The target is a phage tail assembly chaperone from Pseudomonas, or possibly one domain of it.

Target sequence: MKFFYCFDTASWYSREYNTEIPEGAVEVDQELRERLLAGVGVDTVIVKGAGGMPTIGPRPPASDDQLMARERAWRDSNLSDTDALVTRHRDELEMAMATTLSGDQYVQLLGYRNLLRTWPESPGFPAQDQRPGAPGWLLAVPSSAVE

The site spans a helical face running from Gln66 to Asp81, a strand containing Ser11 and Trp12, the stretch from Leu37 to Ile46, and nearby Arg59 and Gln128. The binder is a 67-residue minibinder, initially with no reliably modelled position on the target.

Starting binder: QIEFLSKSQFIKIMKKHDSAQKTLDEFKEIGYSADDIIFYYIQAQKENGKAKDEELDKLIKKIIKLR

Co-folded model of the target and the binder:
Amino acid sequence: MKFFYCFDTASWYSREYNTEIPEGAVEVDQELRERLLAGVGVDTVIVKGAGGMPTIGPRPPASDDQLMARERAWRDSNLSDTDALVTRHRDELEMAMATTLSGDQYVQLLGYRNLLRTWPESPGFPAQDQRPGAPGWLLAVPSSAVE
Amino acid sequence: QIEFLSKSQFIKIMKKHDSAQKTLDEFKEIGYSADDIIFYYIQAQKENGKAKDEELDKLIKKIIKLR
């Protein structure tokens, strides 16, 4: 099967599965495609090589837009990871139960979540070393949002 | 230096959308191609063993088809 690689879309195409092949896509045989895919790693991506042929080369630095999108995704993930703690605390109070978090811990959690919500508007955004700091006790609580 | 999402954040994006194309589009927005997603999924599986997450496996197979 013949494959085509488009650098602009960072994507593979074939005449078998695609009605249109992007302009500038380069034909790559199956053996070369398999080598390229095996070469993708932490520091290596498919880049334009000699004669316009795809090869393995160093991963470029993230663009500013990519860095900002990554920090928004980080923020969203950390809000989602703490949603259950807020809901649980409110339910425990409403049912007159002993709370899992202390009152001080709950206030710290809400403050942290407010800093997360406003992270994209912060002067430090999108620098990772300027991220809102989580309360220390929160880092000791296992995240169950993925599981 | 290359910055990666944590395993938790990677899984969050993988489960966020109702389609493989939307998932791929978000990863591309943050700088990861379909080839990168597949590599990171395989690395995550090696580090923590296979998870019992059929929906994640189905999504990866769809991303492979979109590659």

All structures and changes in binding described here come from computation, not experiment. Each variant carries substitutions in the binder and is compared with the current lead, the best design up to that point.

## Variant 1: position 2

Does Ile2→Leu disrupt the binder's association with the target?

Result: No, it is predicted to promote association. The binder now has a modelled position, with Leu2, in its N-terminal loop, against target Gln128. Moving the side chain's branch away from the backbone may ease that fit, though there is no dependable earlier pose for comparison. Leu2 is kept.

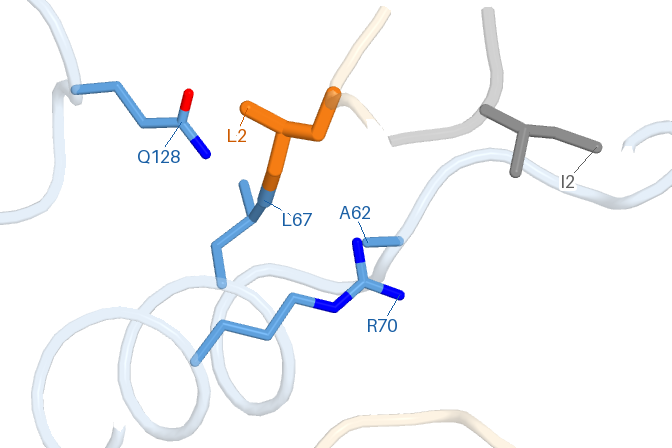
Ile2→Leu near target Arg70 and Gln128, with the old binder overlaid on the new pose, the old side chain gray, the new one orange and target residues blue. Here and below, any dashes link polar atoms that lie close in one sampled model; a bond that most other predictions lack is treated as absent in the text.

## Variant 2: position 9

Where does Gln9→Thr stand relative to the current lead?

Result: Ahead in predicted binding. In the binder's first helix, Gln9 only grazes target Trp74 and Ser77, whereas Thr9 nestles against Ala73 and Ser77. Binder Lys12 also gains contact with target Ser77 and Ser80, suggesting that the shorter residue lets the helices sit closer. Thr9 is kept.

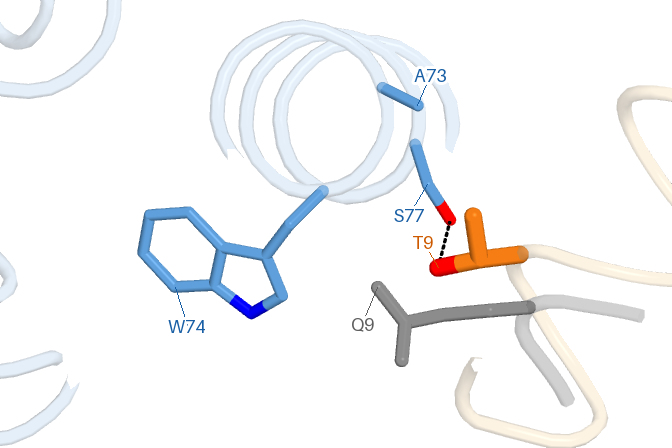
Gln9→Thr beside target Ala73, Trp74 and Ser77.

## Variant 3: position 31

Would Gly31→Thr compromise the binder's hold?

Result: Yes, the prediction is far worse. Gly31, in the loop after the second helix, lightly brushes target Gln66 and Arg70. With threonine, the binder cannot be placed reliably. The loop may need glycine's flexibility or small size, and Gly31 stays.

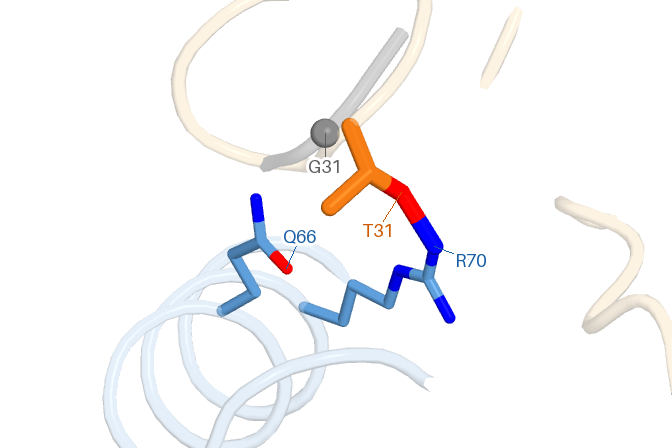
Gly31→Thr beside target Gln66 and Arg70.

## Variant 4: positions 2 and 36

Does Leu2→Ala/Asp36→Asn raise binding?

Result: No, it sharply lowers predicted binding. Ala2 loses leucine's light contact with target Val42 and Arg70. In the third helix, Asp36's salt bridge to target Arg59 becomes a neutral hydrogen bond, and binder Gly31 gains a backbone hydrogen bond to that arginine. Either substitution could be responsible, and neither is kept.

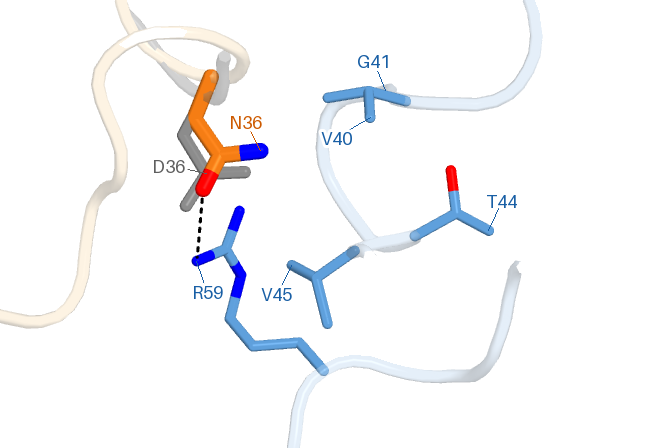
Asp36→Asn near target Val40, Val45 and Arg59.

## Variant 5: position 32

Does Tyr32→Asp disrupt association?

Result: Yes, severe disruption is predicted. Tyr32, in the binder's loop, lies against target Arg70, and aromatic rings make good partners for arginine's flat, charged end. Aspartate offers an opposite charge, yet the binder loses its defined pose. Tyr32 stays.

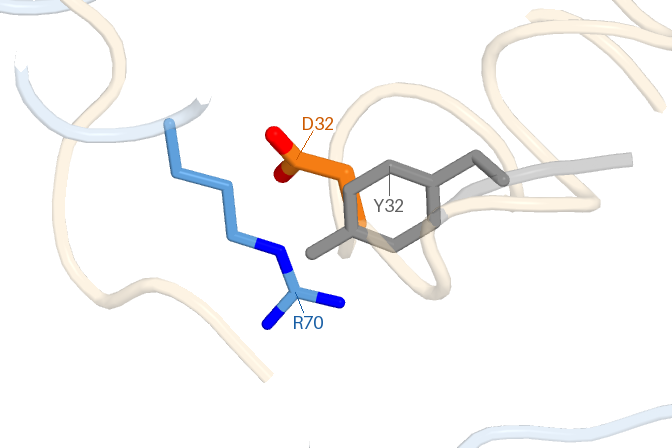
Tyr32→Asp beside target Arg70, overlaid on the earlier pose.

## Variant 6: position 32

Where does Tyr32→Lys stand against the current lead?

Result: Far behind in predicted binding, again without a reliable pose. Lysine could repel target Arg70, but since both charges fare badly, losing the ring is the likelier common cause. Tyr32 stays.

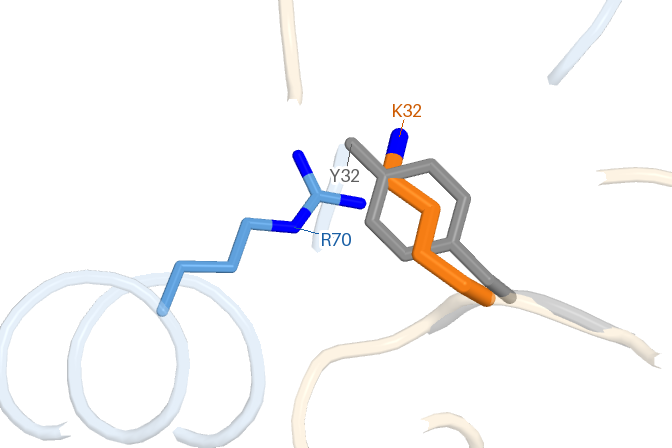
Tyr32→Lys beside target Arg70, overlaid on the earlier pose.

## Variant 7: position 67

Would Arg67→Tyr compromise the hold?

Result: Yes, it is expected to weaken it greatly. The binder's C-terminal Arg67 rests against target Trp12 and Leu37 and makes a backbone-to-backbone hydrogen bond with Trp12, although it lies near the like-charged target Arg33. Tyrosine removes that charge but leaves no trustworthy pose, perhaps because a rigid ring fits poorly here. Arg67 stays.

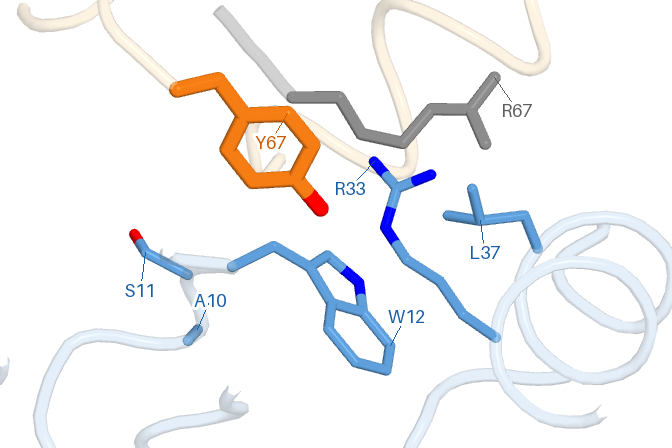
Arg67→Tyr near target Trp12, Arg33 and Leu37.

## Variant 8: positions 28 and 30

Does Lys28→Arg/Ile30→Leu raise binding?

Result: It does, according to the prediction. Both residues are in the second helix. Arg28 retains lysine's hydrogen bond to target Ser11 but loses the one to the backbone of target Thr9. Leu30 preserves isoleucine's packing with target Ala69 and Arg70 and its backbone hydrogen bond to Arg70, and also reaches Ala73. Fuller nonpolar coverage may help, but the effects cannot be separated. Both are kept.

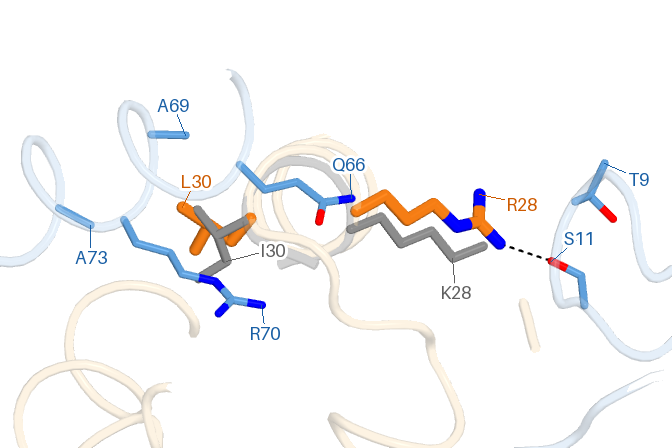
Lys28→Arg/Ile30→Leu near target Thr9, Ser11, Ala69, Arg70 and Ala73.

## Variant 9: position 67

Does Arg67→Gln disrupt association?

Result: No, predicted association is about the same. Glutamine touches target Ser11 in place of Trp12 and Leu37, and removes the like charge near target Arg33. Lost packing and reduced repulsion may cancel out. Arg67 stays.

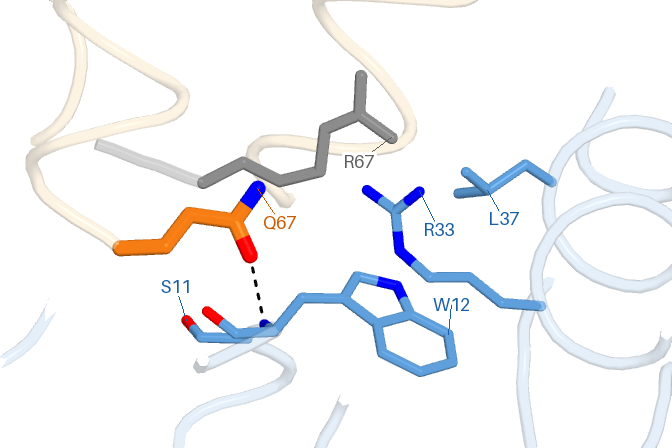
Arg67→Gln near target Ser11, Trp12, Arg33 and Leu37.

## Variant 10: position 36

Where does Asp36→Asn alone stand against the current lead?

Result: Far behind in predicted binding. Asparagine is nearly aspartate's shape and still hydrogen bonds to target Arg59, but it cannot form the salt bridge. This points to the negative charge as essential, and the same loss could account for variant 4. Asp36 stays.

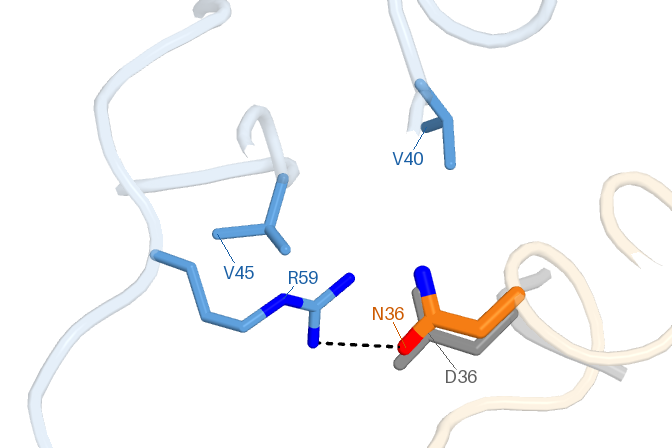
Asp36→Asn near target Val40, Val45 and Arg59.

## Variant 11: position 3

Would Glu3→Tyr compromise the hold?

Result: Unlikely; the predicted hold hardly changes. Glu3, in the N-terminal loop, skims target Arg70 and Gln128, while tyrosine skims only Arg70. The position seems too peripheral for either charge or ring to matter much. Glu3 stays.

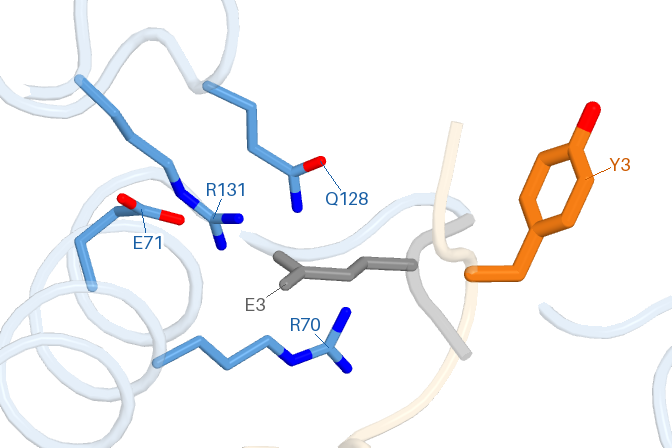
Glu3→Tyr near target Arg70 and Gln128.

## Variant 12: positions 9, 28 and 30

Does Thr9→Ile/Arg28→Leu/Leu30→Gln raise binding?

Result: No, predicted binding falls steeply, and no dependable pose remains. Isoleucine adds bulk by target Ala73 and Ser77, leucine cannot make Arg28's hydrogen bond to target Ser11, and glutamine puts a polar group where Leu30 covers target Ala69, Arg70 and Ala73. Any of these could contribute, and none is kept.

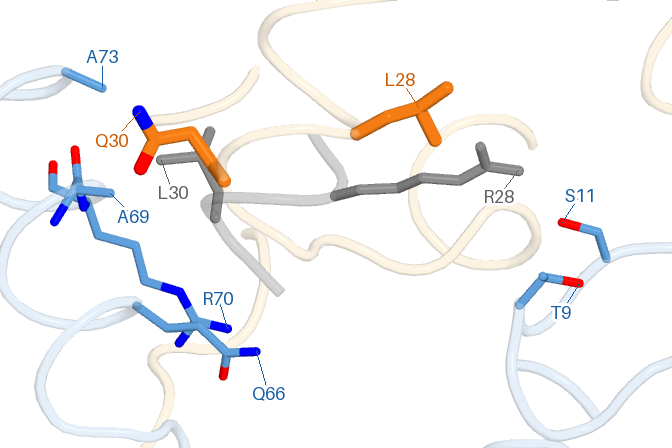
Arg28→Leu/Leu30→Gln near target Ser11, Ala69, Arg70 and Ala73, overlaid on the earlier pose.

## Variant 13: position 12

Does Lys12→His disrupt association?

Result: No, stronger association is predicted. In the first helix, Lys12 touches target Ser77 and Ser80, hydrogen bonds to Ser77 and forms a salt bridge with Asp81. Histidine gives up those polar bonds and lies against target Asp76 and Ser77. The contacts alone do not explain the gain, though a compact ring may fit better than a long, mobile chain. His12 is kept.

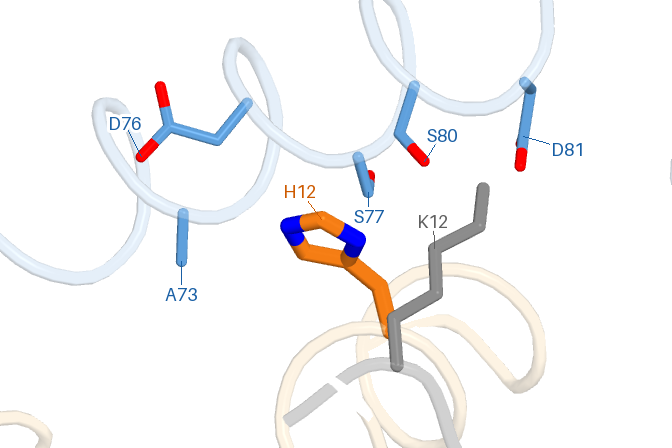
Lys12→His near target Asp76, Ser77, Ser80 and Asp81.

## Variant 14: positions 39 and 67

Where does Phe39→Leu/Arg67→Gln stand against the current lead?

Result: Behind in predicted binding. Phe39, in the third helix, spreads across target Val40, Gly41 and Val42, while leucine reaches only Val40. Gln67 still touches target Trp12 but loses the backbone hydrogen bond and the contact with Leu37. Binder Glu29 also leaves target Ala69. Because Arg67→Gln was neutral on an earlier lead, suspicion falls on the missing ring. Neither is kept.

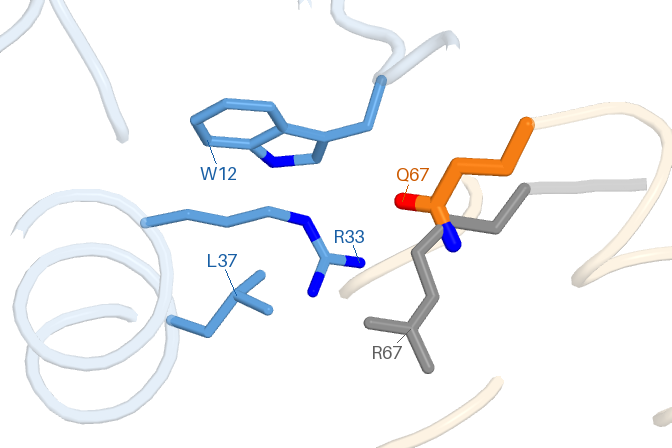
Arg67→Gln near target Trp12, Arg33 and Leu37.

## Variant 15: position 35

Would Asp35→Asn compromise the hold?

Result: Yes, a weaker hold is predicted. Asp35, in the third helix, hydrogen bonds to target Trp12 and sits against Leu37 and Val40. Asparagine makes only glancing contact with target Ala10, Trp12 and Leu37. Binder Phe39 also loses target Val40, and binder Arg67 loses Trp12, so the whole patch appears to loosen in this setting. The lead is unchanged.

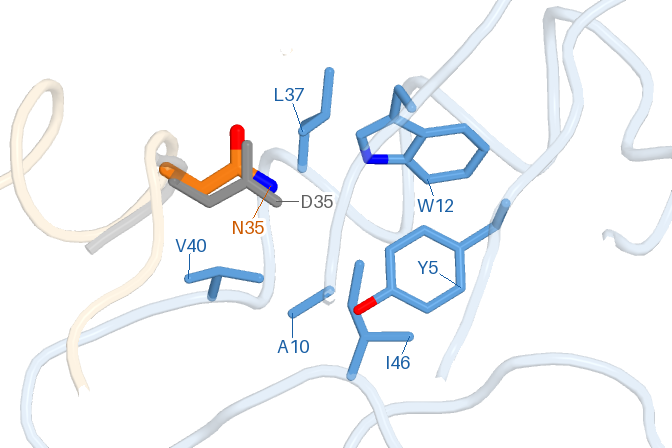
Asp35→Asn near target Ala10, Trp12, Leu37 and Val40.

## Variant 16: position 67

Does Arg67→Gln alone raise binding in the current lead?

Result: It doesn't; predicted binding is essentially flat. Glutamine hydrogen bonds to the backbone of target Trp12, and its own backbone bonds to target Asn18. These bonds may offset the loss of arginine's contacts and of binder Glu29's contact with target Ala69. The tie further implicates Phe39→Leu in variant 14. Arg67 stays.

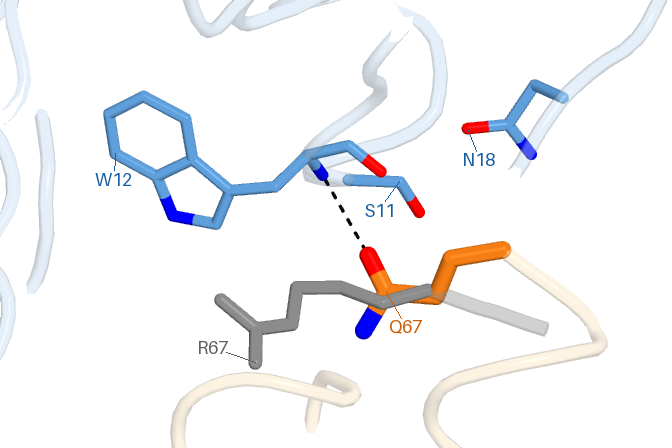
Arg67→Gln near target Ser11, Trp12 and Asn18, with the old binder overlaid on the new pose.

## Variant 17: positions 29, 34 and 35

Does Glu29→Lys/Ala34→Gln/Asp35→Asn disrupt association?

Result: No, association is predicted to improve. In the second helix, Glu29's packing with target Ala69 gives way to Lys29's faint contact with Gln66 and Ala69. In the third, Gln34 hydrogen bonds to target Ser11, where alanine made no lasting contact. Asn35 bonds to target Tyr5 as well as Trp12, keeping contact with Leu37 but not Val40.

Binder Gln1 and Leu2 also engage target Gln128. Binder Arg67 moves away from target Arg33 and trades its earlier Trp12 contacts for a side-chain hydrogen bond to that residue's backbone. Since Asp35→Asn alone was unfavorable, its effect seems to depend on its companions, and no single substitution can take the credit. All three are kept.

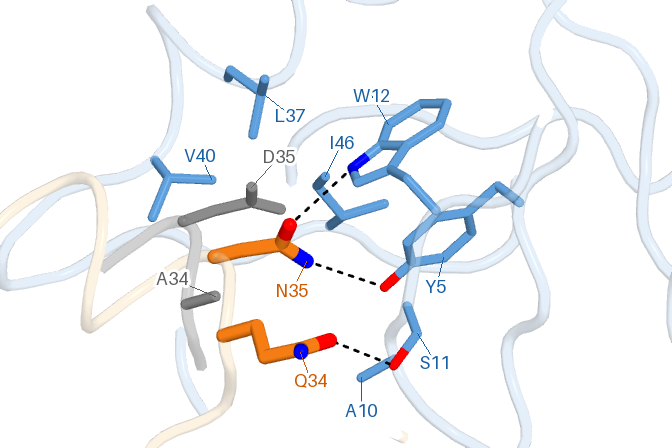
Ala34→Gln/Asp35→Asn near target Tyr5, Ser11, Trp12 and Leu37.

## Variant 18: position 23

Where does Thr23→Val stand against the current lead?

Result: Behind in predicted binding. Neither side chain at this position in the second helix makes lasting contact with the target. Even so, binder Gln1 loses target Gln128, and binder Gln34 and Arg67 lose their hydrogen bonds to target Ser11 and Trp12. Removing the hydroxyl may shift the binder's fold, but direct contacts offer no explanation. Thr23 stays.

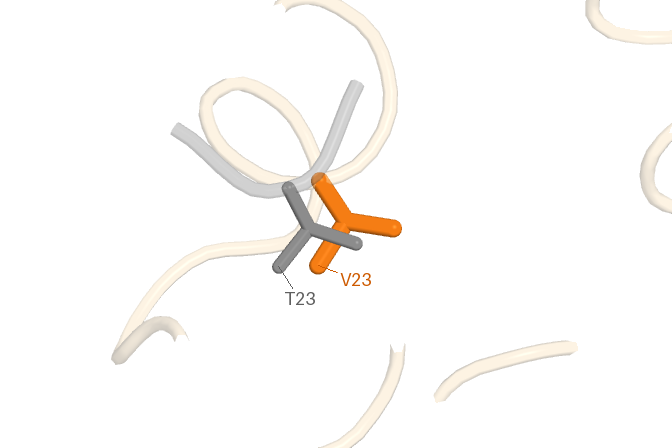
Thr23→Val, with no target residue near enough to be drawn.

## What the target wants

Variant 17 is the best design overall, with a confidently modelled interface and far better predicted binding than the start.

Final binder: QLEFLSKSTFIHIMKKHDSAQKTLDEFRKLGYSQNDIIFYYIQAQKENGKAKDEELDKLIKKIIKLR

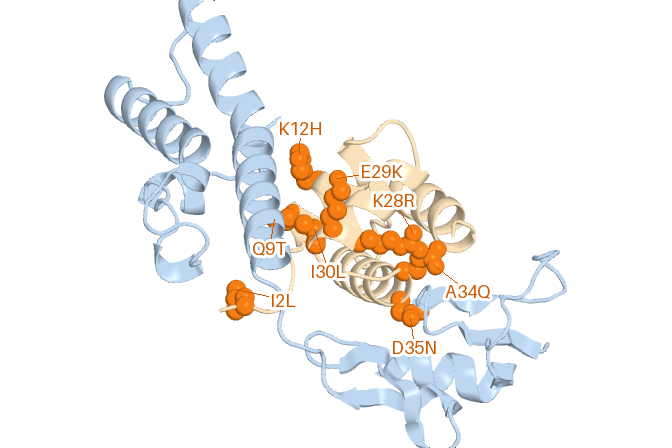
The final complex, with the target pale blue, the binder pale orange and side chains that differ from the start as orange spheres.

Along the target's helical face, the predictions favor compact binder residues: Thr9 against Ala73 and Ser77, and His12 against Asp76 and Ser77. Binder Ser8 adds a hydrogen bond to target Asp81, and binder Ile13 covers target Ala73. Around target Arg70, they favor nonpolar Leu30, followed by flexible Gly31 and aromatic Tyr32.

Elsewhere, the predictions favor a negative charge at binder position 36 for target Arg59, and a broad ring at 39 over target Val40 to Val42. The binder's neutral amides Gln34 and Asn35, introduced together with Lys29, supply hydrogen bonds to target Tyr5, Ser11 and Trp12. Binder Leu2 suits the edge by target Gln128, position 3 accepts glutamate or tyrosine, and position 67 accepts flexible, polar arginine or glutamine.

The computed outcomes argue against threonine at binder position 31, either charge at 32, neutralizing Asp36, shrinking Phe39, tyrosine at 67, Asp35→Asn on its own, and valine at 23, even though that position lies outside the interface.